# Minibinder design against the anaerobic ribonucleoside-triphosphate reductase-activating protein

The target is the bacterial anaerobic ribonucleoside-triphosphate reductase-activating protein.

Target sequence: MNYGAIKYCDIANGVGVRTSLFVSGCRVQCPGCFNGEAQDFSYGLPFTRETADEIVESLRPSYVRGLSLLGGDPMEPEHQSELLALCELVIRELPEKDVWCYTGYVYDRDLVPGGRRYVEGVTDALLDCIDVLVDGPFIEAEKDITLRFRGSANQRLIDLAKTRETGQICLWSDGPVFGTHAM

Starting binder sequence: MSKEIKEEIIRQIKEVYEEAYEKYGDKNKELMEQLRELAEEFVNGGYDEDVMEKFIEILEEIMKQ

The two are predicted to dock like this:
Amino acid sequence: MNYGAIKYCDIANGVGVRTSLFVSGCRVQCPGCFNGEAQDFSYGLPFTRETADEIVESLRPSYVRGLSLLGGDPMEPEHQSELLALCELVIRELPEKDVWCYTGYVYDRDLVPGGRRYVEGVTDALLDCIDVLVDGPFIEAEKDITLRFRGSANQRLIDLAKTRETGQICLWSDGPVFGTHAM
Amino acid sequence: MSKEIKEEIIRQIKEVYEEAYEKYGDKNKELMEQLRELAEEFVNGGYDEDVMEKFIEILEEIMKQ
Repeated sequence: MNYGAIKYCDIANGVGVRTSLFVSGCRVQCPGCFNGEAQDFSYGLPFTRETADEIVESLRPSYVRGLSLLGGDPMEPEHQSELLALCELVIRELPEKDVWCYTGYVYDRDLVPGGRRYVEGVTDALLDCIDVLVDGPFIEAEKDITLRFRGSANQRLIDLAKTRETGQICLWSDGPVFGTHAM
Repeated sequence: MSKEIKEEIIRQIKEVYEEAYEKYGDKNKELMEQLRELAEEFVNGGYDEDVMEKFIEILEEIMKQ
């Protein structure tokens, strides 16, 4: 796959300071989205083993909370296997770091068996690596500039571990767990 | 961490400070001045994890306002 950018000090796309990978390629076609470069699967640079190793190194400092996946759409079938490999590397090397993923697809429609972006043997493994999934297309009629970590009210911040464990959508809350931990 | 990544982080910290100044520059002027001083220390002194930790702490405090 290709990527357009890596931000090493991103404060906009998840809790804390994050390394954010902006993948290239998106088929969501959100109304009101002018994102021509991010829609192009060939835009930017090739994602390589060296790229993955650099991302892991950027996550090691204690001030970095985790990895964010966004840009085009991380859940496009063309991206899922390489992103799974990256997430598995991060979890193995740095199990204390979290993973956030932004998608214009809908978790319980598009990313379940039979869904239009479900890849057998890959999608479930990738979702098991993700702590918070921000799902749903940007919808201009529901735009709200006061929202944290999402652009329109239809989008959800899903606690994926709880959601996958319970079988019901559990929304992520900005709890004080990291702010109150003695560790 | 490679020299190339450290140099890119230094470049990105300048952008983070400028964005913070644009959005929060009128709020908590004392913390904003501390943030500016830490950004300069980082740029002039090179990548230093302790300086970065302080920078992030101040930035997060500004953003809570």

Every structure and binding effect described here is computed, not measured.

1. p.Met1Lys, p.Glu49Ser and p.Ile56Tyr: predicted binding deteriorates sharply versus the baseline, the best design so far, which here is the starting binder. Before the swaps, binder Met1 and Glu49 rest against target Pro61, Glu49 also meets target Tyr63 and hydrogen-bonds to the Ser62 backbone, and binder Ile56 lies against target Val17 and Tyr63. The variant cannot be placed reliably on the target. A tyrosine may be too bulky at position 56, but the swaps cannot be judged separately, and none is kept.

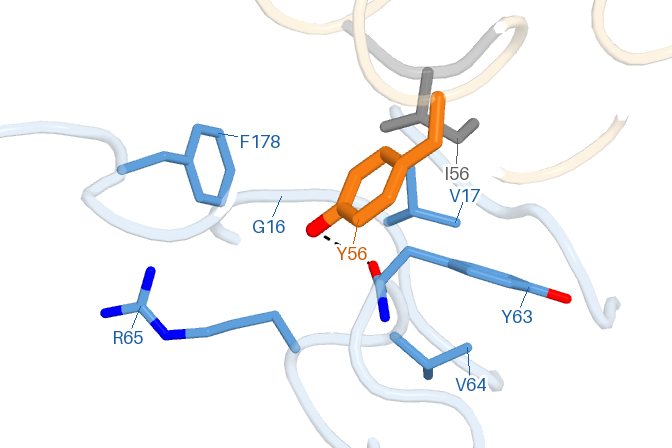
Binder swap p.Ile56Tyr near target Gly16, Val17 and Tyr63, with the old side chain gray, the new one orange and target residues blue. Throughout, dashed lines are the polar contacts of just the one model drawn; the description keeps to bonds found in a majority of the models.

2. For this binder, combining p.Met1Asn, p.Glu53Trp and p.Glu60Asn is predicted to hinder binding. Binder Asn1 gives up target Pro61, and Asn60 loses the faint contacts that glutamate makes. Binder Trp53 retains the hydrogen bond to target Ser62 and the contact with Tyr63, but binder Glu49 leaves that ring. New contacts, including a salt bridge from binder Glu19 to target Lys7, apparently do not compensate. The baseline stands.

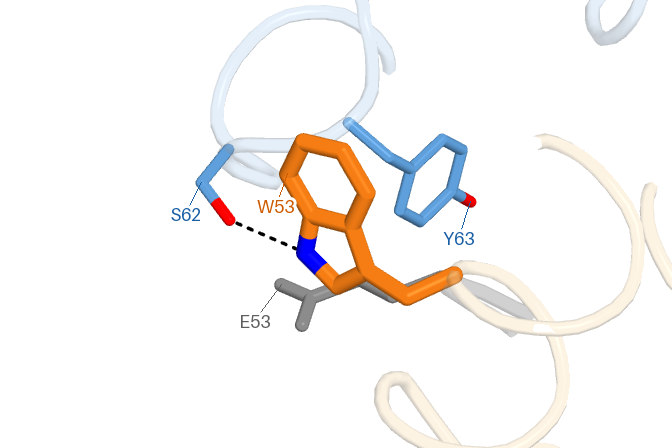
Binder swap p.Glu53Trp beside target Ser62 and Tyr63.

3. Carrying p.Ile9Tyr and p.Leu59Ile, the binder is greatly impaired in predicted binding relative to the baseline. Binder Ile9, in helix 1, normally touches target Tyr8, and binder Leu59, in helix 3, touches target Ile11. No dependable complex emerges. A large ring or a relocated branch could spoil these hydrophobic fits, and both swaps are dropped.

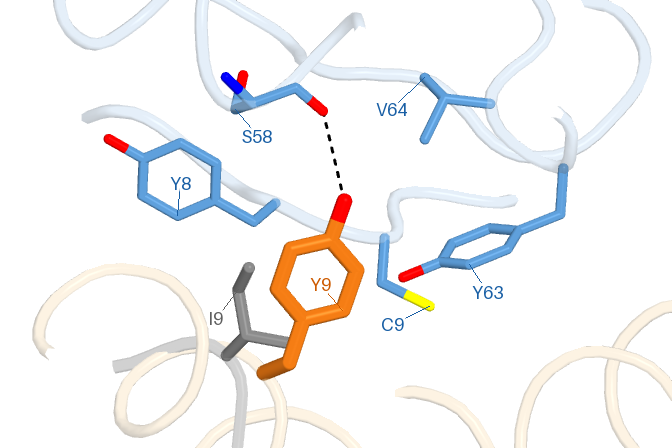
Binder swap p.Ile9Tyr among target Tyr8, Cys9, Ser58 and Tyr63.

4. p.Ile5Leu and p.Ile10Val: modelled binding improves over the baseline. Binder Ile5 contacts target Tyr8 and Glu54, whereas Leu5 keeps Tyr8 and reaches Glu57 and Ser58 on the target helix. Leucine branches farther from the backbone and favors helices, which may suit this spot. Binder position 10 has no lasting target contact with either residue, so Leu5 is the likelier contributor, though it is not tested alone. Both swaps enter the baseline.

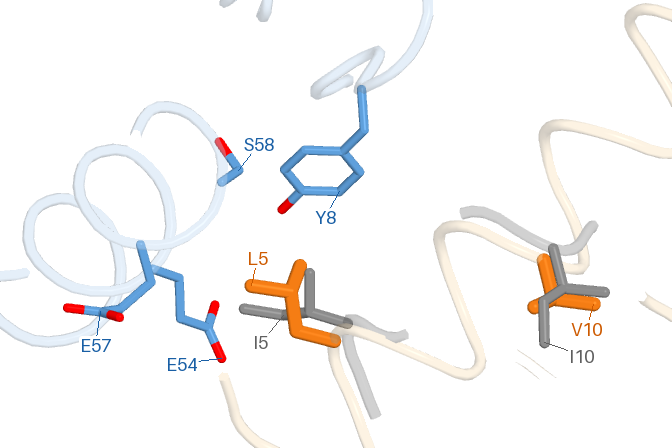
Binder swaps p.Ile5Leu and p.Ile10Val, with target Tyr8, Glu54, Glu57 and Ser58.

5. For this binder, the set p.Glu7Lys, p.Gln12Asp and p.Leu35Ala severely hinders computed binding. Binder Gln12 hydrogen-bonds to the backbone of target Ile6 and Tyr8 and leans on Tyr8. Asp12, shorter and lacking an amide donor, keeps only the Tyr8 bond. Binder Met1, Tyr47 and Leu59 also lose contacts. Binder positions 7 and 35 do not engage the target, although Ala35 might loosen the binder's own fold. The baseline is unchanged.

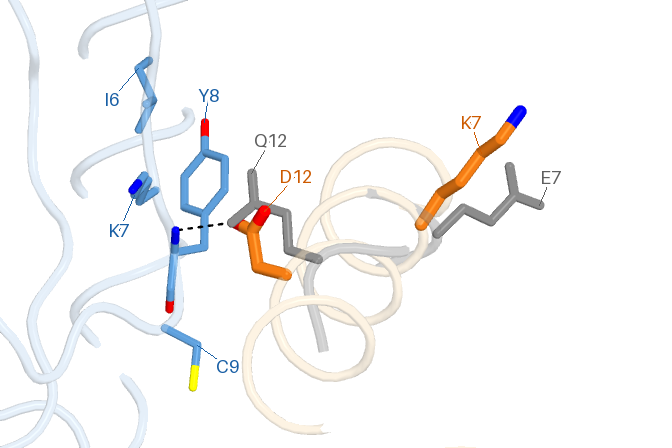
Binder swaps p.Gln12Asp and p.Glu7Lys, with target Ile6, Lys7, Tyr8 and Cys9.

6. Carrying p.Glu8Asp, p.Ile9Val and p.Glu53Asn, the binder is expected to bind less well than the baseline. Binder Asp8 and Val9 still touch target Tyr8. Binder Asn53, however, only grazes target Ser62 and Tyr63, where glutamate bonds to the first and packs against the second, and binder Met1 leaves target Pro61. Every swap shortens a side chain, so lost reach is a plausible cause. None is retained.

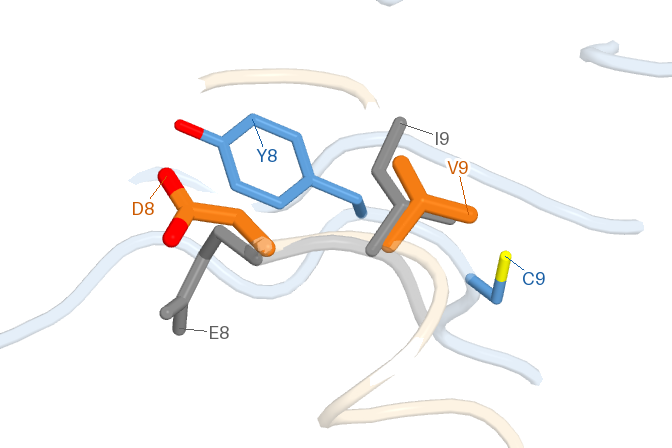
Binder swaps p.Ile9Val and p.Glu8Asp near target Tyr8 and Cys9.

7. p.Glu8Asp, p.Glu53Asp and p.Met63Tyr: predicted binding falls far below the baseline. The replaced binder residues span the interface, with Glu8 on target Tyr8, Glu53 on target Ser62 and Tyr63, and Met63 on target Ile11. The variant's placement is too uncertain to show whether the shorter acids or the rigid ring matter more, and it is set aside.

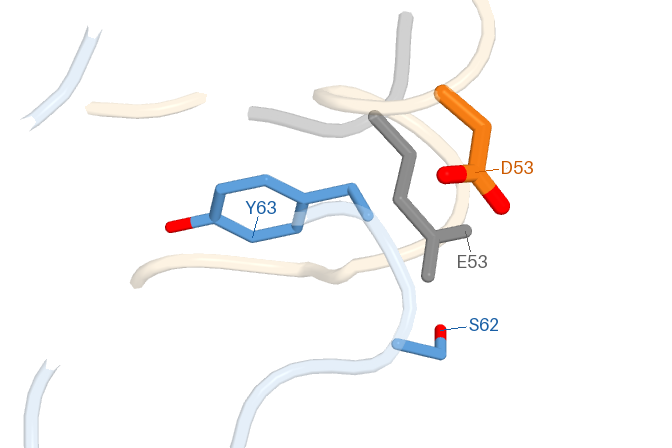
Binder swap p.Glu53Asp next to target Ser62 and Tyr63.

8. For this binder, p.Met52Ala, p.Ile56Ala and p.Glu60Leu together help predicted binding. Despite their size, both binder alanines still meet target Tyr63, and Ala56 also keeps target Val17. Where binder Glu60 only skims target Gly16, Leu60 settles against target Ile11, Gly16 and Val17, and binder Phe55 gains target Cys9. Smaller side chains may let helix 3 sit closer while leucine covers a nonpolar patch poorly suited to a carboxylate. All three swaps join the baseline, with their separate contributions unknown.

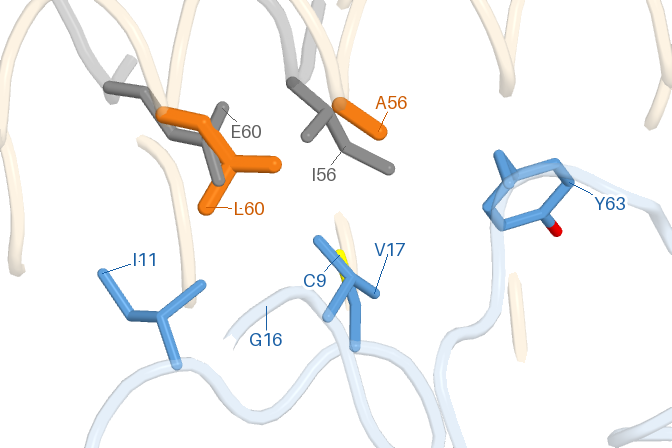
Binder swaps p.Ile56Ala and p.Glu60Leu, with target Cys9, Ile11, Gly16, Val17 and Tyr63.

9. Carrying p.Gln12Glu and p.Glu49Met, the binder is impaired in modelled binding against the new baseline. Binder Glu12 bonds to the backbone of target Tyr8 and Cys9 instead of Ile6 and Tyr8, consistent with a carboxylate that accepts hydrogen bonds but cannot donate them. Binder Met49 holds target Pro61 but releases Tyr63, and binder Ile13 and Phe55 both leave target Cys9. Neither swap is kept.

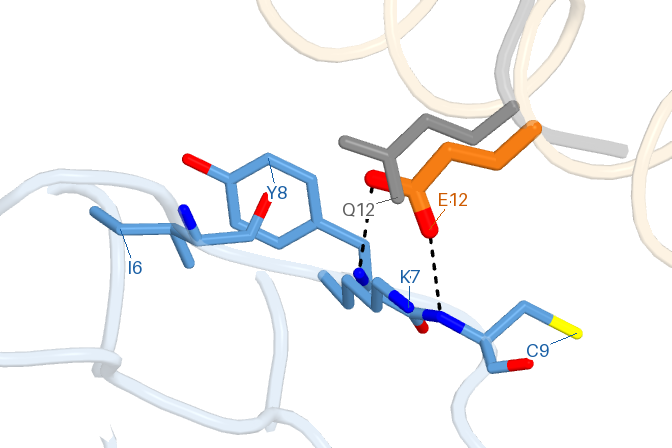
Binder swap p.Gln12Glu alongside target Ile6, Lys7, Tyr8 and Cys9.

10. p.Leu5Phe, p.Glu49Asp and p.Ala52Lys: computed binding deteriorates versus the baseline. Binder Phe5 retains only target Glu54 among leucine's partners, Asp49 loses target Pro61 and Tyr63, and Lys52 hydrogen-bonds to target Tyr63 in place of packing against it. The binder shifts, perhaps to accommodate the larger residues. Its helix 1 sheds packing on target Tyr8 and Cys9, and its Glu19 approaches the like-charged target Asp10. The baseline stays.

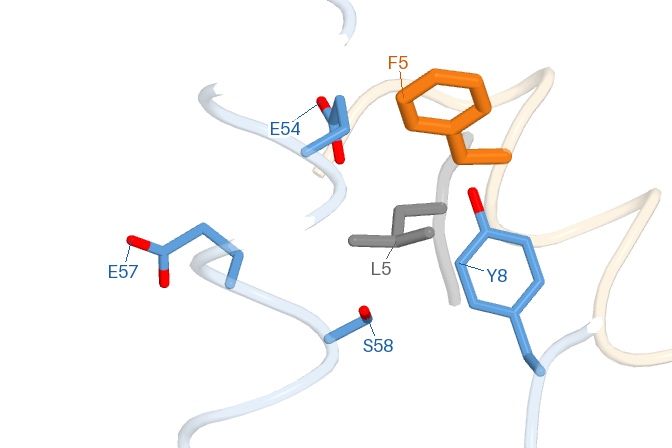
Binder swap p.Leu5Phe among target Tyr8, Glu54, Glu57 and Ser58.

11. For this binder, pairing p.Tyr47Met with p.Met63Ile is predicted to hinder binding greatly. Binder Tyr47 hydrogen-bonds from a loop to target Tyr63, which Met47, lacking a hydroxyl, merely brushes. Binder Ile63 loses the contact with target Ile11 that the longer methionine makes, and binder Phe55, Ala56 and Leu60 each lose some packing. The replaced residues may therefore steady opposite ends of helix 3, and both remain in the baseline.

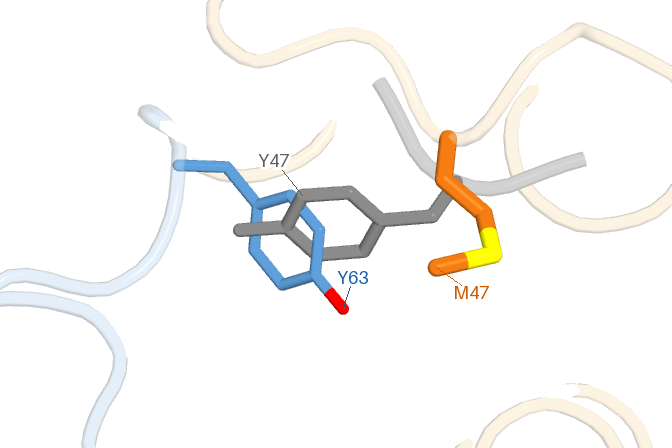
Binder swap p.Tyr47Met near target Tyr63, with the old binder laid onto the new pose.

12. Carrying p.Ala52Gln, p.Glu53Asp and p.Lys64His, the binder is far weaker than the baseline in predicted binding. Binder Gln52 adds a hydrogen bond to target Tyr63, but Asp53 hardly reaches that ring, and His64 loses a marginal contact with target Val177. As with Lys52, the binder moves, losing helix 1 packing and bringing its Glu19 near target Asp10. A long polar residue at position 52 may gain its bond at the expense of the overall fit. The variant is discarded.

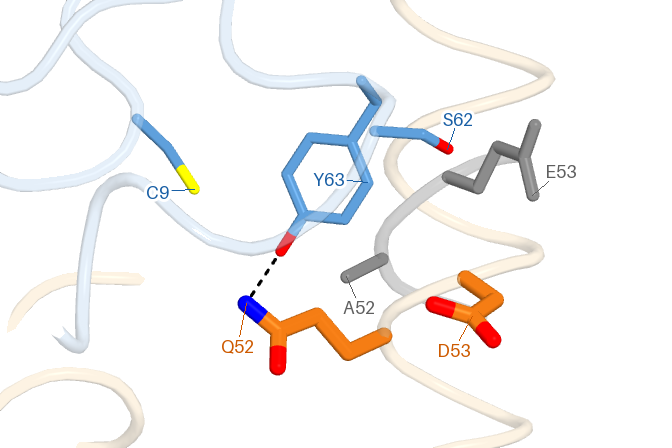
Binder swaps p.Ala52Gln and p.Glu53Asp, with target Cys9, Ser62 and Tyr63.

13. p.Tyr47Arg, p.Glu49Pro and p.Phe55Leu: modelled binding drops steeply from the baseline. The swaps replace binder residues that hydrogen-bond to target Tyr63, cover target Pro61 and Tyr63, and touch target Cys9, respectively. Proline could also alter the start of helix 3, but without a trustworthy bound structure the cause stays open. Nothing carries forward.

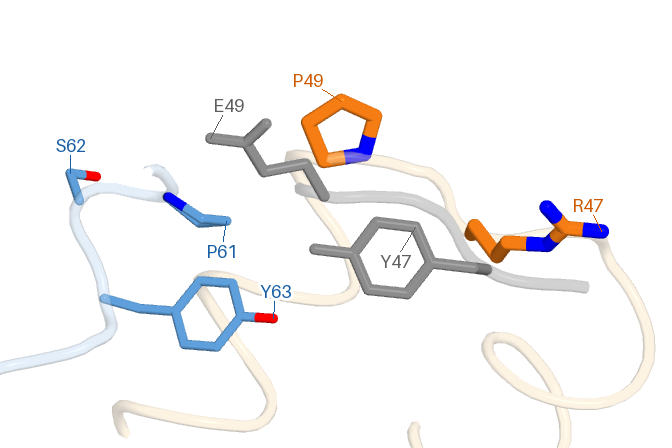
Binder swaps p.Glu49Pro and p.Tyr47Arg near target Pro61, Ser62 and Tyr63, with the variant laid onto the earlier design's pose.

14. For this binder, the combination of p.Leu5Pro, p.Gln12Lys and p.Phe55Glu strongly hinders expected binding. The variant has no reliable placement, so only chemistry suggests reasons. Proline may distort helix 1 where binder Leu5 meets target Tyr8, lysine cannot both donate and accept hydrogen bonds as binder Gln12 can, and glutamate puts a charge where binder Phe55 covers target Cys9. The baseline holds.

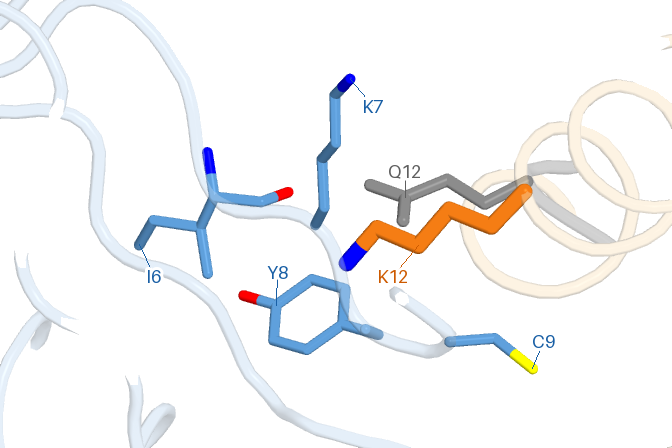
Binder swap p.Gln12Lys beside target Ile6, Lys7, Tyr8 and Cys9, with the variant overlaid on the earlier design's pose.

15. Carrying p.Tyr21Lys, p.Ala39Met and p.Glu53Lys, the binder is improved in predicted binding over the baseline. Binder Lys53 lies against target Tyr63, as glutamate does, presumably through its long aliphatic stem. Binder positions 21 and 39 make no lasting target contact before or after. The contacts do not explain the gain, which might reflect overall charge or internal packing. All three swaps pass into the baseline.

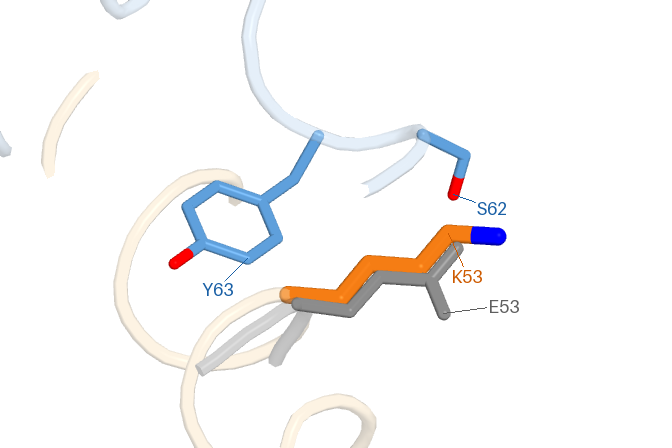
Binder swap p.Glu53Lys beside target Ser62 and Tyr63.

16. p.Ile9Trp, p.Ala52Met and p.Leu59Phe: computed binding deteriorates heavily versus the baseline. Each swap enlarges a binder residue, facing target Tyr8, Tyr63 and Ile11 respectively, and no credible complex results. Crowding is a reasonable guess. Since the starting binder accommodates Met52, the aromatic swaps are the stronger suspects. None of the three is adopted.

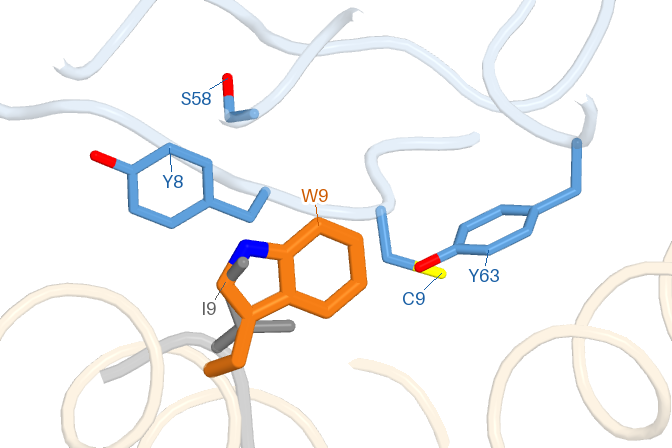
Binder swap p.Ile9Trp among target Tyr8, Cys9, Ser58 and Tyr63.

The best design is variant 15, which has a confidently modelled interface and is predicted to bind far better than the starting binder. It carries p.Ile5Leu, p.Ile10Val, p.Tyr21Lys, p.Ala39Met, p.Met52Ala, p.Glu53Lys, p.Ile56Ala and p.Glu60Leu.

Final binder sequence: MSKELKEEIVRQIKEVYEEAKEKYGDKNKELMEQLRELMEEFVNGGYDEDVAKKFAEILLEIMKQ

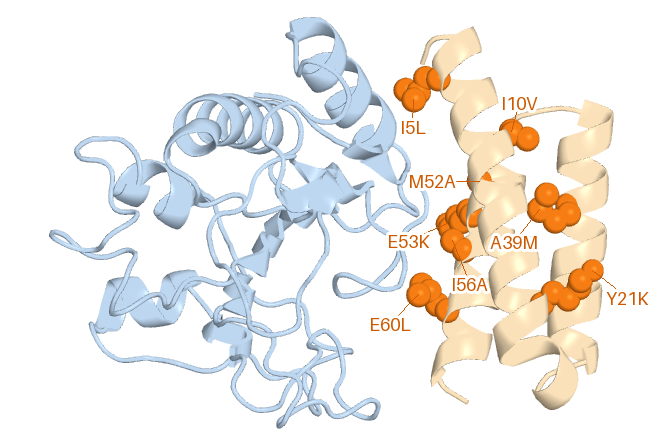
The whole final complex, with the target pale blue, the binder pale orange and side chains that differ from the start as orange spheres.

On binder helix 1, the predictions favor medium aliphatic side chains: Leu5 and Ile9 against target Tyr8, flanked by binder Glu8, and Ile13 against target Cys9. They also favor glutamine at binder position 12, whose amide can pair with the backbone of target Ile6 and Tyr8.

On helix 3, they favor small residues at positions 52 and 56 facing target Tyr63, with the long side chains of binder Glu49 and Lys53 and the hydroxyl of loop residue Tyr47 around the same ring. Nonpolar binder residues complete the interface, with Met1 on target Pro61, Phe55 on target Cys9, Leu59 and Met63 on target Ile11, and Leu60 across target Ile11, Gly16 and Val17.

The predictions disfavor aromatic rings at binder positions 5, 9, 56, 59 and 63, charge at 12, shortened side chains at 49 and 53, long polar ones at 52, loss of Tyr47, and proline in the contacting helices. Because every variant combines swaps, each of these preferences is an inference from grouped changes.